Q: The target is a DUF1868 domain-containing protein from Enterocloster.

Target sequence: MEQRIETKNIGRKFNPDGSVRFFPGNTVISKLHEDSEIYPLISRISRSFREVQGSKYAFLPEHSFHMTVIQGVCDEDRKAELWSRHLSLETPLEETDVFFEQQFSRAKPLGQVKMVFDRVDTERDIIIVRFGPAAETDRKRMEEYRSELSELLGIRFPDHDSYGFHVSVAYKLWKLEPEEETAVEQVRDQWNETCSVSRPSFLLPQPELTFFENMFEFRSQRFKR

Starting nanobody sequence: EVQLVESGGGLVQPGRSLTLSCAASGFISSKKLMGWYRQAPGKQRELVAAIDFLMIIYADSVKGRFTISRDNAKNSIYLQMNSLRPEDTALYYCARIALLKGGRLFGVWGQGTQVTVSS

A model of the two together, with the target as the first chain:
Amino acid sequence: MEQRIETKNIGRKFNPDGSVRFFPGNTVISKLHEDSEIYPLISRISRSFREVQGSKYAFLPEHSFHMTVIQGVCDEDRKAELWSRHLSLETPLEETDVFFEQQFSRAKPLGQVKMVFDRVDTERDIIIVRFGPAAETDRKRMEEYRSELSELLGIRFPDHDSYGFHVSVAYKLWKLEPEEETAVEQVRDQWNETCSVSRPSFLLPQPELTFFENMFEFRSQRFKR
Amino acid sequence: EVQLVESGGGLVQPGRSLTLSCAASGFISSKKLMGWYRQAPGKQRELVAAIDFLMIIYADSVKGRFTISRDNAKNSIYLQMNSLRPEDTALYYCARIALLKGGRLFGVWGQGTQVTVSS
């Protein structure tokens, strides 16, 4: 039996076999539905990594692809810097869901924002596709929207001003052997070369407040917790 | 070091067709991104089309009119240009495109071939 070395993703978000663990929270995301302009590219990128390293990563279901606009809270991360300043650290998660739903309903809808490919990134035990605002007007709209939500929700994580927008594809569960790491890096580098020329872009779908109990599903309706 | 030589440019009337060819002096893997750029006088060089084993890329202005293809046995790429317009007038460059460490695009360019579309 081959000996494997765990990453930090096992025991928190995932079991050793790649199945999801109970990890509840809420977040504001733009969902990438299958009719989205960028969905075919994200799907193909995901499959290309699975083809070279399918067993040491937990690949996210394609129906779960999304871009986080601003984080909410995770039940397990009850620290002042990762919580709402409008709520006590002891507030039950269900009550945070209700509060955030009420506050989110007060936000102005996000105007039209175009996002453009930045790079595929395989660092930090995750495969992600990074995107940035295509133009200065897109950047300003996103900043203003995030600032409004930050005030309404009371959320300001340490990385708020430097937040890197991305779509998560897969979580690394087990450390890779050198040849496996090389194969993953070659896929990453090829996509980065091609997509740096094509510069794929998409219009960001209207953000939604969503609720989750694991990393595979983000719902628009609250859970009974 | 690979050298790229373009051919097939010329003067043509609007609505006509032209095929550009680019031959490489040595082997270039089909995994390497090859493409066509163009530069009109007073304008910046712009991508026209590119090809590798992952995808074919076209500028919006040429989609449906231009077709890029690759013959790996001949170390060559081609650009079939149909329904030519006066705004397609430019010096067309063949390129092998690479992404350097640090994220900068680098091109090995040919000398270019002139395409002029006018009545």

A: All structures and binding outcomes discussed here are computed predictions, not measurements.

Q: The first round changes the nanobody's Phe106 to Gly in CDR3, numbering sequentially along the chain. How does it fare?

A: It comes out ahead in the prediction. Neither phenylalanine nor glycine keeps a steady contact with the target, so the contacts don't explain the gain, though glycine may let the loop bend more comfortably. This variant becomes the template, the best design so far, on which further replacements are made.

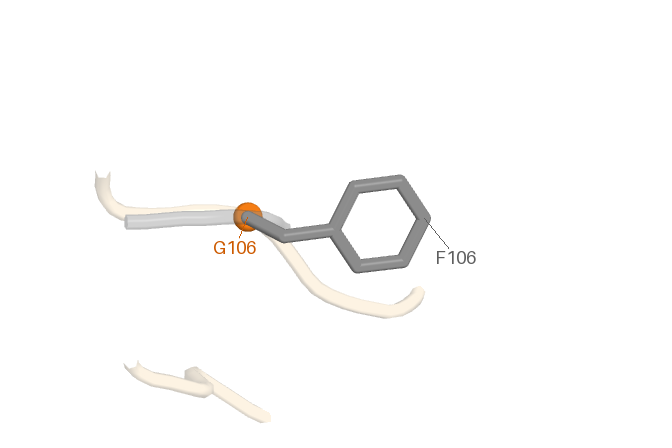
Phe106 to Gly, with no target residue near enough to draw; close-ups show the old side chain in gray, the new one in orange and any target residues in blue. Only one of the repeated predictions is pictured each time, with dashes for its possible hydrogen bonds; the text counts only contacts that most of the models share.

Q: What about Leu33 to His in CDR1, together with Asp52 to Arg in CDR2?

A: The pair falls far behind the template. Leu33 rests against the target's Val197, while Asp52 hydrogen-bonds to its Gln190 and Thr194. After the replacements, the nanobody cannot be placed on the target with confidence. A polar ring beside valine could be at fault, as could a long positive side chain replacing a short negative one, but this round can't separate them.

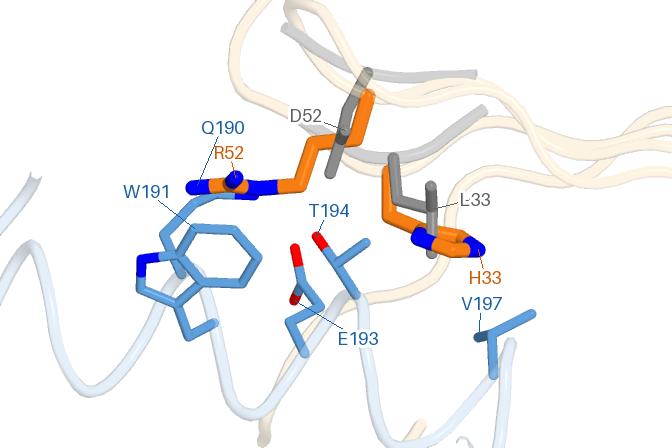
Leu33 to His and Asp52 to Arg, laid onto the template's pose, with target residues Gln190, Trp191, Glu193, Thr194 and Val197.

Q: How does Leu54 to Tyr, in CDR2, compare?

A: It comes out far behind. Leu54 nestles against Gln190, Trp191 and Thr194 on a target helix and makes a backbone hydrogen bond with the target's Arg44. Tyrosine yields no reliable pose, perhaps because its long, rigid ring doesn't fit there.

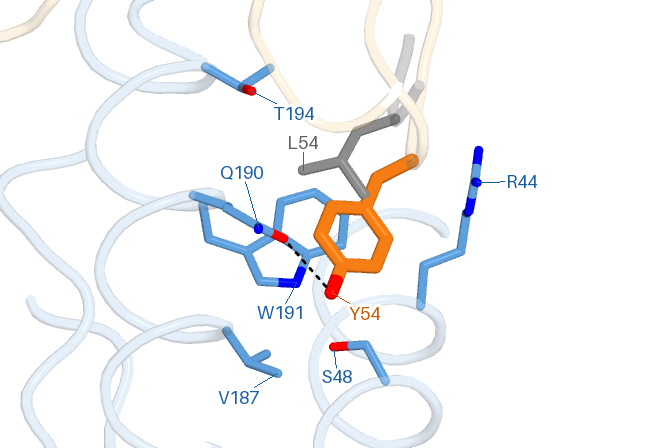
Leu54 to Tyr among target residues including Arg44, Gln190, Trp191 and Thr194.

Q: And Leu99 to Phe, in CDR3?

A: The prediction puts it far behind. Leu99 lies against the target's Asn192 and Glu193, with a backbone hydrogen bond to the latter. With phenylalanine, the binding arrangement is uncertain. The ring is still hydrophobic, but its bulk may push the loop out of hydrogen-bonding range.

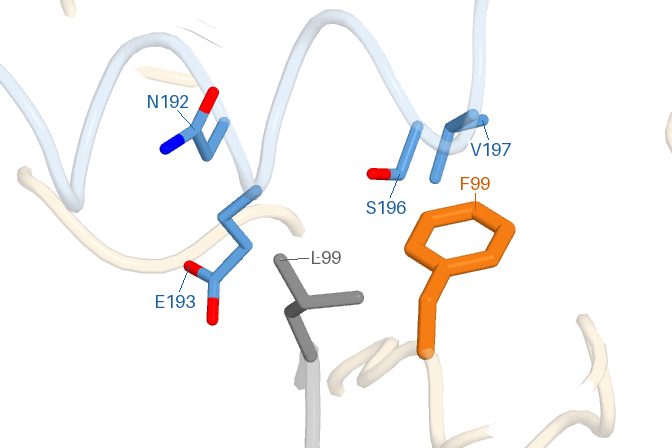
Leu99 to Phe, laid onto the template's pose, with target residues Asn192, Glu193, Ser196 and Val197.

Q: What happens with Leu54 to Val?

A: This lands far behind, with no dependable placement. Valine is shorter than leucine and branches closer to the backbone, so it may fail to reach across the target's Gln190, Trp191 and Thr194. Hydrophobic character alone seems insufficient.

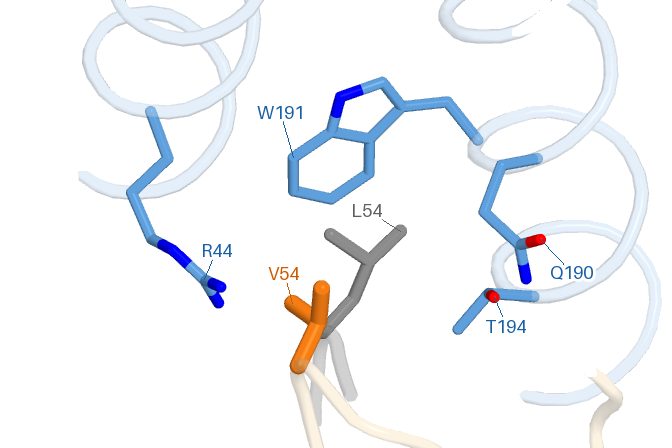
Leu54 to Val, overlaid on the template's pose, with target residues Arg44, Gln190, Trp191 and Thr194.

Q: The next round takes Lys32 to His, in CDR1. What is the result?

A: The variant comes out far behind. Lys32 has no lasting contact with the target, yet histidine leaves the pose unresolved. The contacts offer no explanation; an effect on the loop's shape or charge is possible.

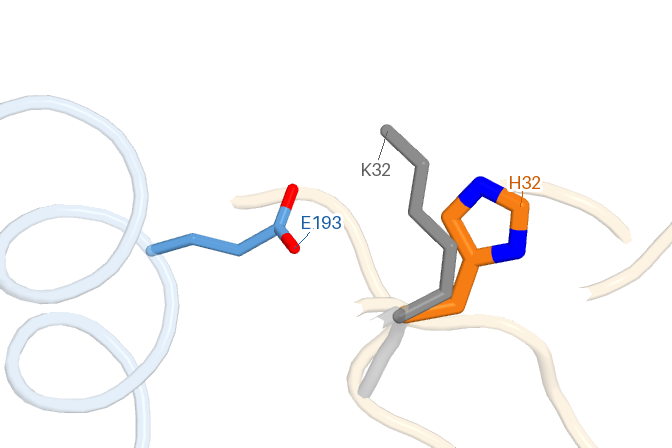
Lys32 to His, laid onto the template's pose, near the target's Glu193.

Q: Where does Leu105 to Tyr, in CDR3, come out?

A: Far behind the template. Leu105 makes a hydrophobic contact with the target's Val197, and the tyrosine variant finds no convincing position on the target. A large ring with a polar tip may be a poor partner for that small nonpolar side chain.

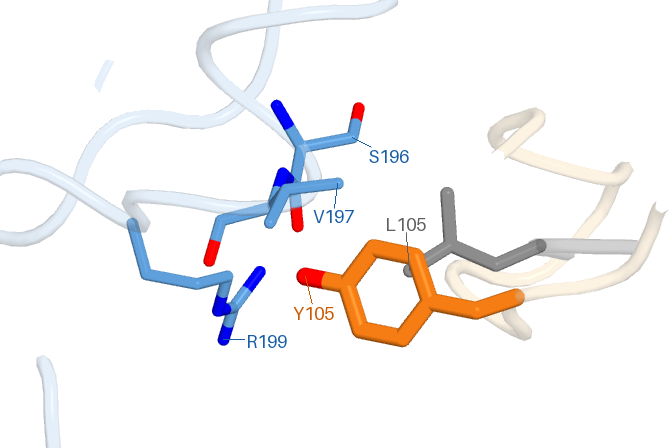
Leu105 to Tyr, overlaid on the template's pose, with target residues Ser196, Val197 and Arg199.

Q: And Leu105 to Ile?

A: It also comes out far behind, without a trustworthy pose. Isoleucine has the same atoms as leucine but branches earlier, which suggests that shape matters here, either for meeting the target's Val197 or for setting the loop's conformation.

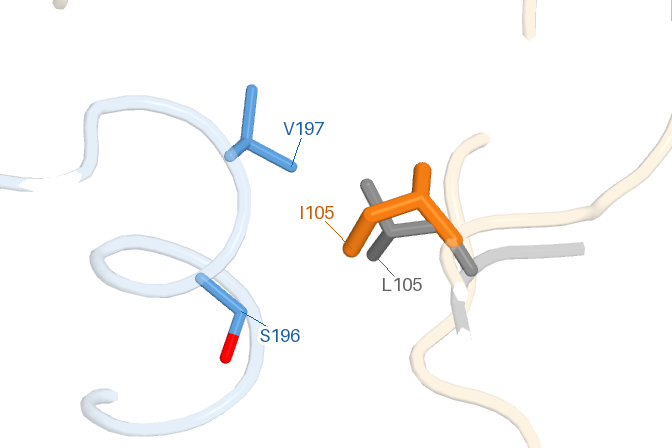
Leu105 to Ile beside the target's Ser196 and Val197.

Q: What does Leu54 to Ile do?

A: It drops the design far behind. Leucine's fit against the target's Gln190, Trp191 and Thr194 gives way to an uncertain pose. Larger, smaller and equal-sized side chains all lose here, so leucine's particular shape is probably what suits the site.

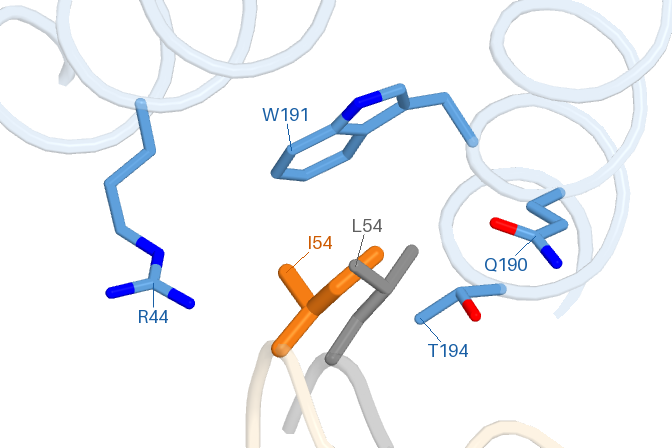
Leu54 to Ile with target residues Arg44, Gln190, Trp191 and Thr194.

Q: How about Lys31 to Asn, in CDR1?

A: That replacement comes out far behind in the prediction. Lys31 has a backbone hydrogen bond with the target's Gln190, whereas the asparagine variant can't be placed reliably. A backbone bond could in principle survive the change, so lysine's length, charge or influence on the loop may be what counts.

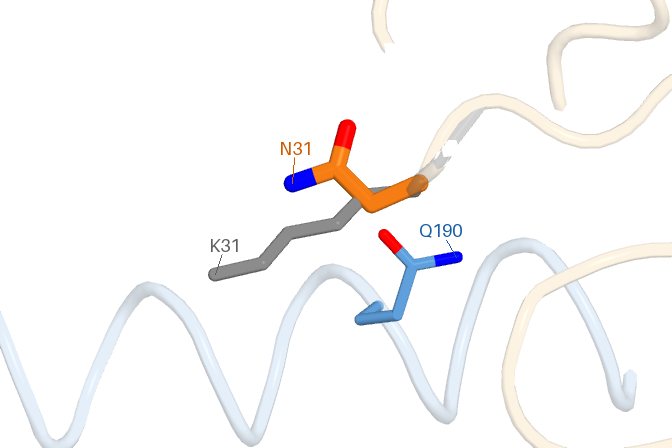
Lys31 to Asn, laid onto the template's pose, with the target's Gln190.

Q: What follows from changing Asp52 to Ser?

A: The design comes out behind. Serine keeps a hydrogen bond to the target's Thr194, but lacks aspartate's packing against that residue and its bond to Gln190. Elsewhere, the nanobody's Ile57 gains contact with Thr194, while its Leu99 loses the backbone bond to the target's Glu193. A small hydroxyl side chain appears to do only part of aspartate's job.

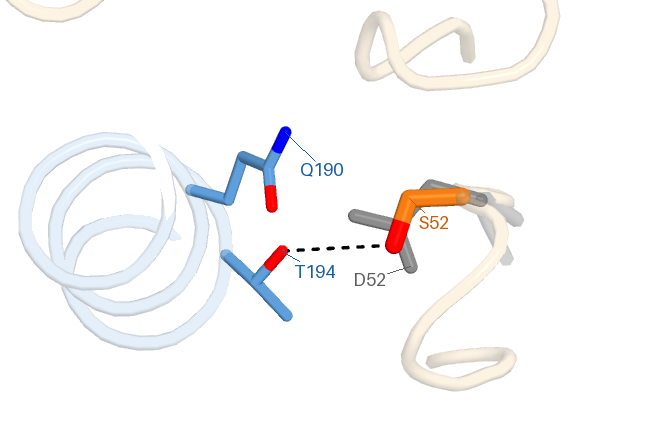
Asp52 to Ser with the target's Gln190 and Thr194.

Q: And Leu54 to Gly combined with Leu105 to Phe?

A: Together they fall far behind, and no clear pose emerges. Glycine removes the side chain that meets the target's Gln190, Trp191 and Thr194, while phenylalanine puts a ring where leucine meets its Val197. Either could be responsible, since both positions are sensitive to other replacements made singly.

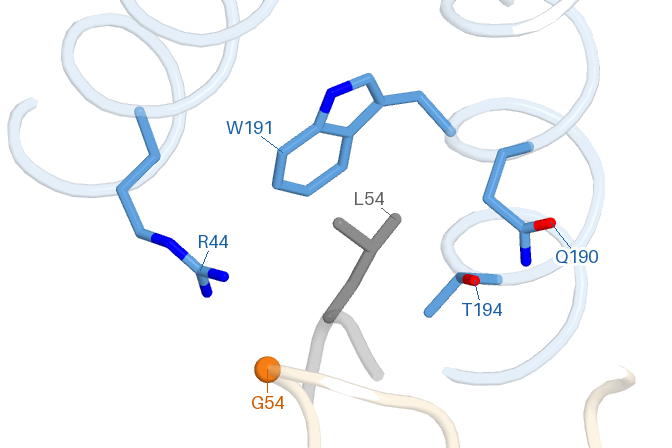
Leu54 to Gly, overlaid on the template's pose, with target residues Arg44, Gln190, Trp191 and Thr194.

Q: How does Leu99 to Tyr fare?

A: Tyrosine comes out far behind. Like phenylalanine, it leaves the nanobody's position in doubt, so the added hydroxyl offers no rescue. The surface at the target's Asn192 and Glu193 seems to suit leucine better than an aromatic ring. The template still carries only Phe106 to Gly.

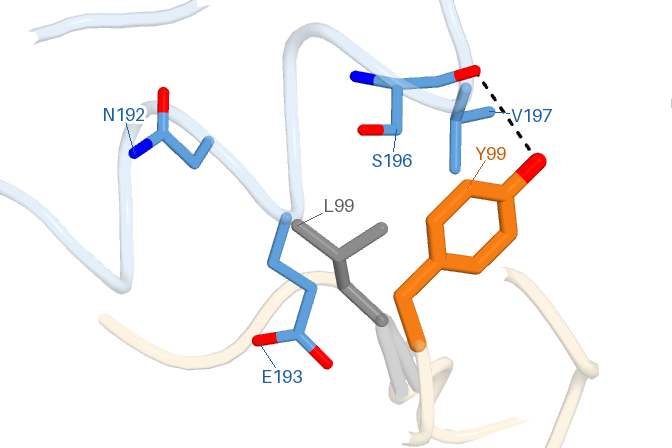
Leu99 to Tyr with target residues Asn192, Glu193, Ser196 and Val197.

Q: What about Ala98 to Arg with Gly102 to Ser, both in CDR3?

A: This pair comes out ahead, and both join the template. Arg98, like alanine, only grazes the target's Glu193, and position 102 has no steady target contact before or after. The new contacts lie elsewhere: the nanobody's Leu33 now meets Glu193, and its Leu99 reaches the target's Ser196. Positive charge near glutamate may help, or serine may restrain the loop, but neither replacement can be credited alone.

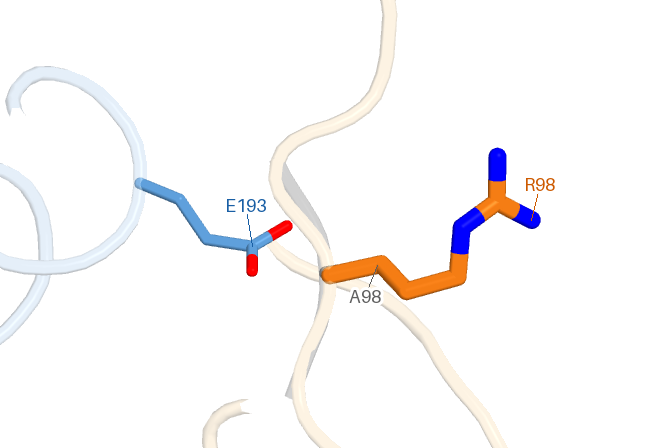
Ala98 to Arg near the target's Glu193.

Q: On that template, what does Asp52 to Gln give?

A: A design that comes out far behind. Here Asp52 both hydrogen-bonds to the target's Thr194 and sits against it; with glutamine there is no credible pose. Glutamine can form hydrogen bonds too, so its extra length or missing charge is the likelier problem.

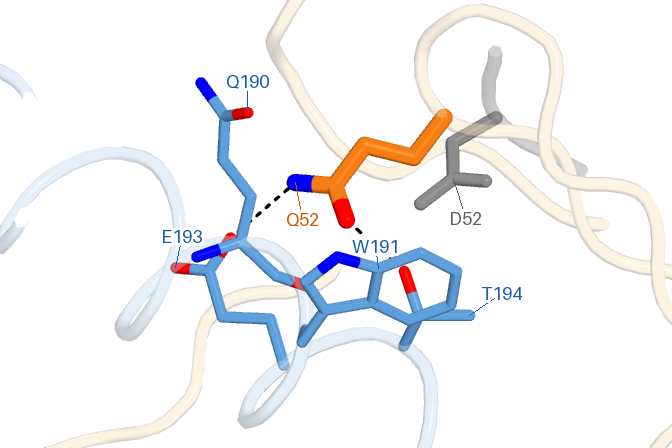
Asp52 to Gln with target residues Gln190, Trp191, Glu193 and Thr194.

Q: And Phe53 to Asp, in CDR2?

A: The prediction puts it ahead, and it is carried into the template. Phenylalanine leans on the target's Gln190, whereas aspartate hydrogen-bonds to it. The nanobody's Lys31 also gains packing against Gln190. Glutamine's amide can donate a hydrogen bond, so a carboxylate plausibly suits it better than a nonpolar ring.

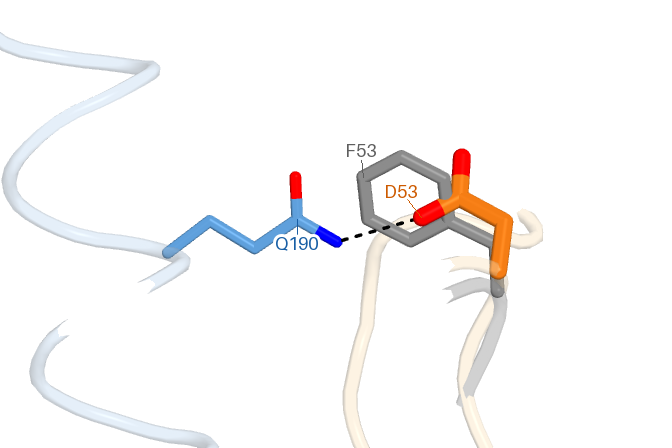
Phe53 to Asp beside the target's Gln190.

Q: What happens with Arg98 to His?

A: It comes out far behind. Arginine's light touch on the target's Glu193 disappears, and the pose shifts. The nanobody's Leu33 loses contact with Glu193, and its Asp52 and Leu54 no longer press against the target's Thr194. Histidine is shorter and mostly neutral, but so is the earlier alanine, so the ring itself may disturb the loop. Arg98 stays.

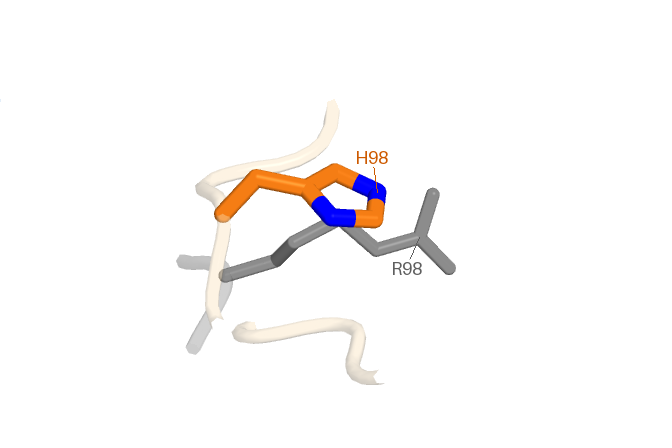
Arg98 to His, with the old binder laid onto the new pose and no target residue near enough to draw.

Q: Which design ranks best overall?

A: The one carrying Phe53 to Asp, Ala98 to Arg, Gly102 to Ser and Phe106 to Gly. It comes out far ahead of the starting nanobody, and its interface is predicted with confidence.

Its sequence: EVQLVESGGGLVQPGRSLTLSCAASGFISSKKLMGWYRQAPGKQRELVAAIDDLMIIYADSVKGRFTISRDNAKNSIYLQMNSLRPEDTALYYCARIRLLKSGRLGGVWGQGTQVTVSS

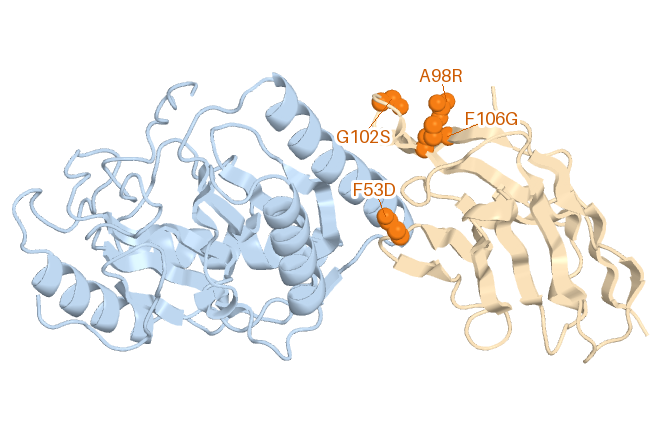
The whole final complex, with the target in pale blue, the nanobody in pale orange and the side chains that differ from the start as orange spheres.

Q: So what does this target want from a binder?

A: The predictions favor a close fit along the target's helical stretch from Gln190 to Ser198, much of it made by leucines. The nanobody's Leu54 covers Gln190, Trp191 and Thr194, its Leu99 covers Asn192, Glu193 and Ser196, and its Leu105 meets Val197. Backbone hydrogen bonds tie Leu54 to the target's Arg44 and Leu99 to Glu193. The nanobody's Leu33, Met55 and Ile57 extend the nonpolar surface, though none is tested alone.

For polar contacts, the predictions favor short acidic side chains in CDR2, with Asp52 bonding to the target's Thr194 and Asp53 to its Gln190. The nanobody's Lys31 also engages Gln190, and in the best design its Arg96, which no round varies, forms a salt bridge with the target's Glu193. Positions with little direct contact matter too: Lys32, Gly106 and the pairing of Arg98 with Ser102 are all preferred in the binder to the alternatives tried.

What the predictions disfavor is an aromatic ring at binder position 54, 99 or 105, and even a conservative change such as valine at 54 or isoleucine at 54 or 105. They also weigh against serine or glutamine at 52, asparagine at 31, and histidine at 32 or 98.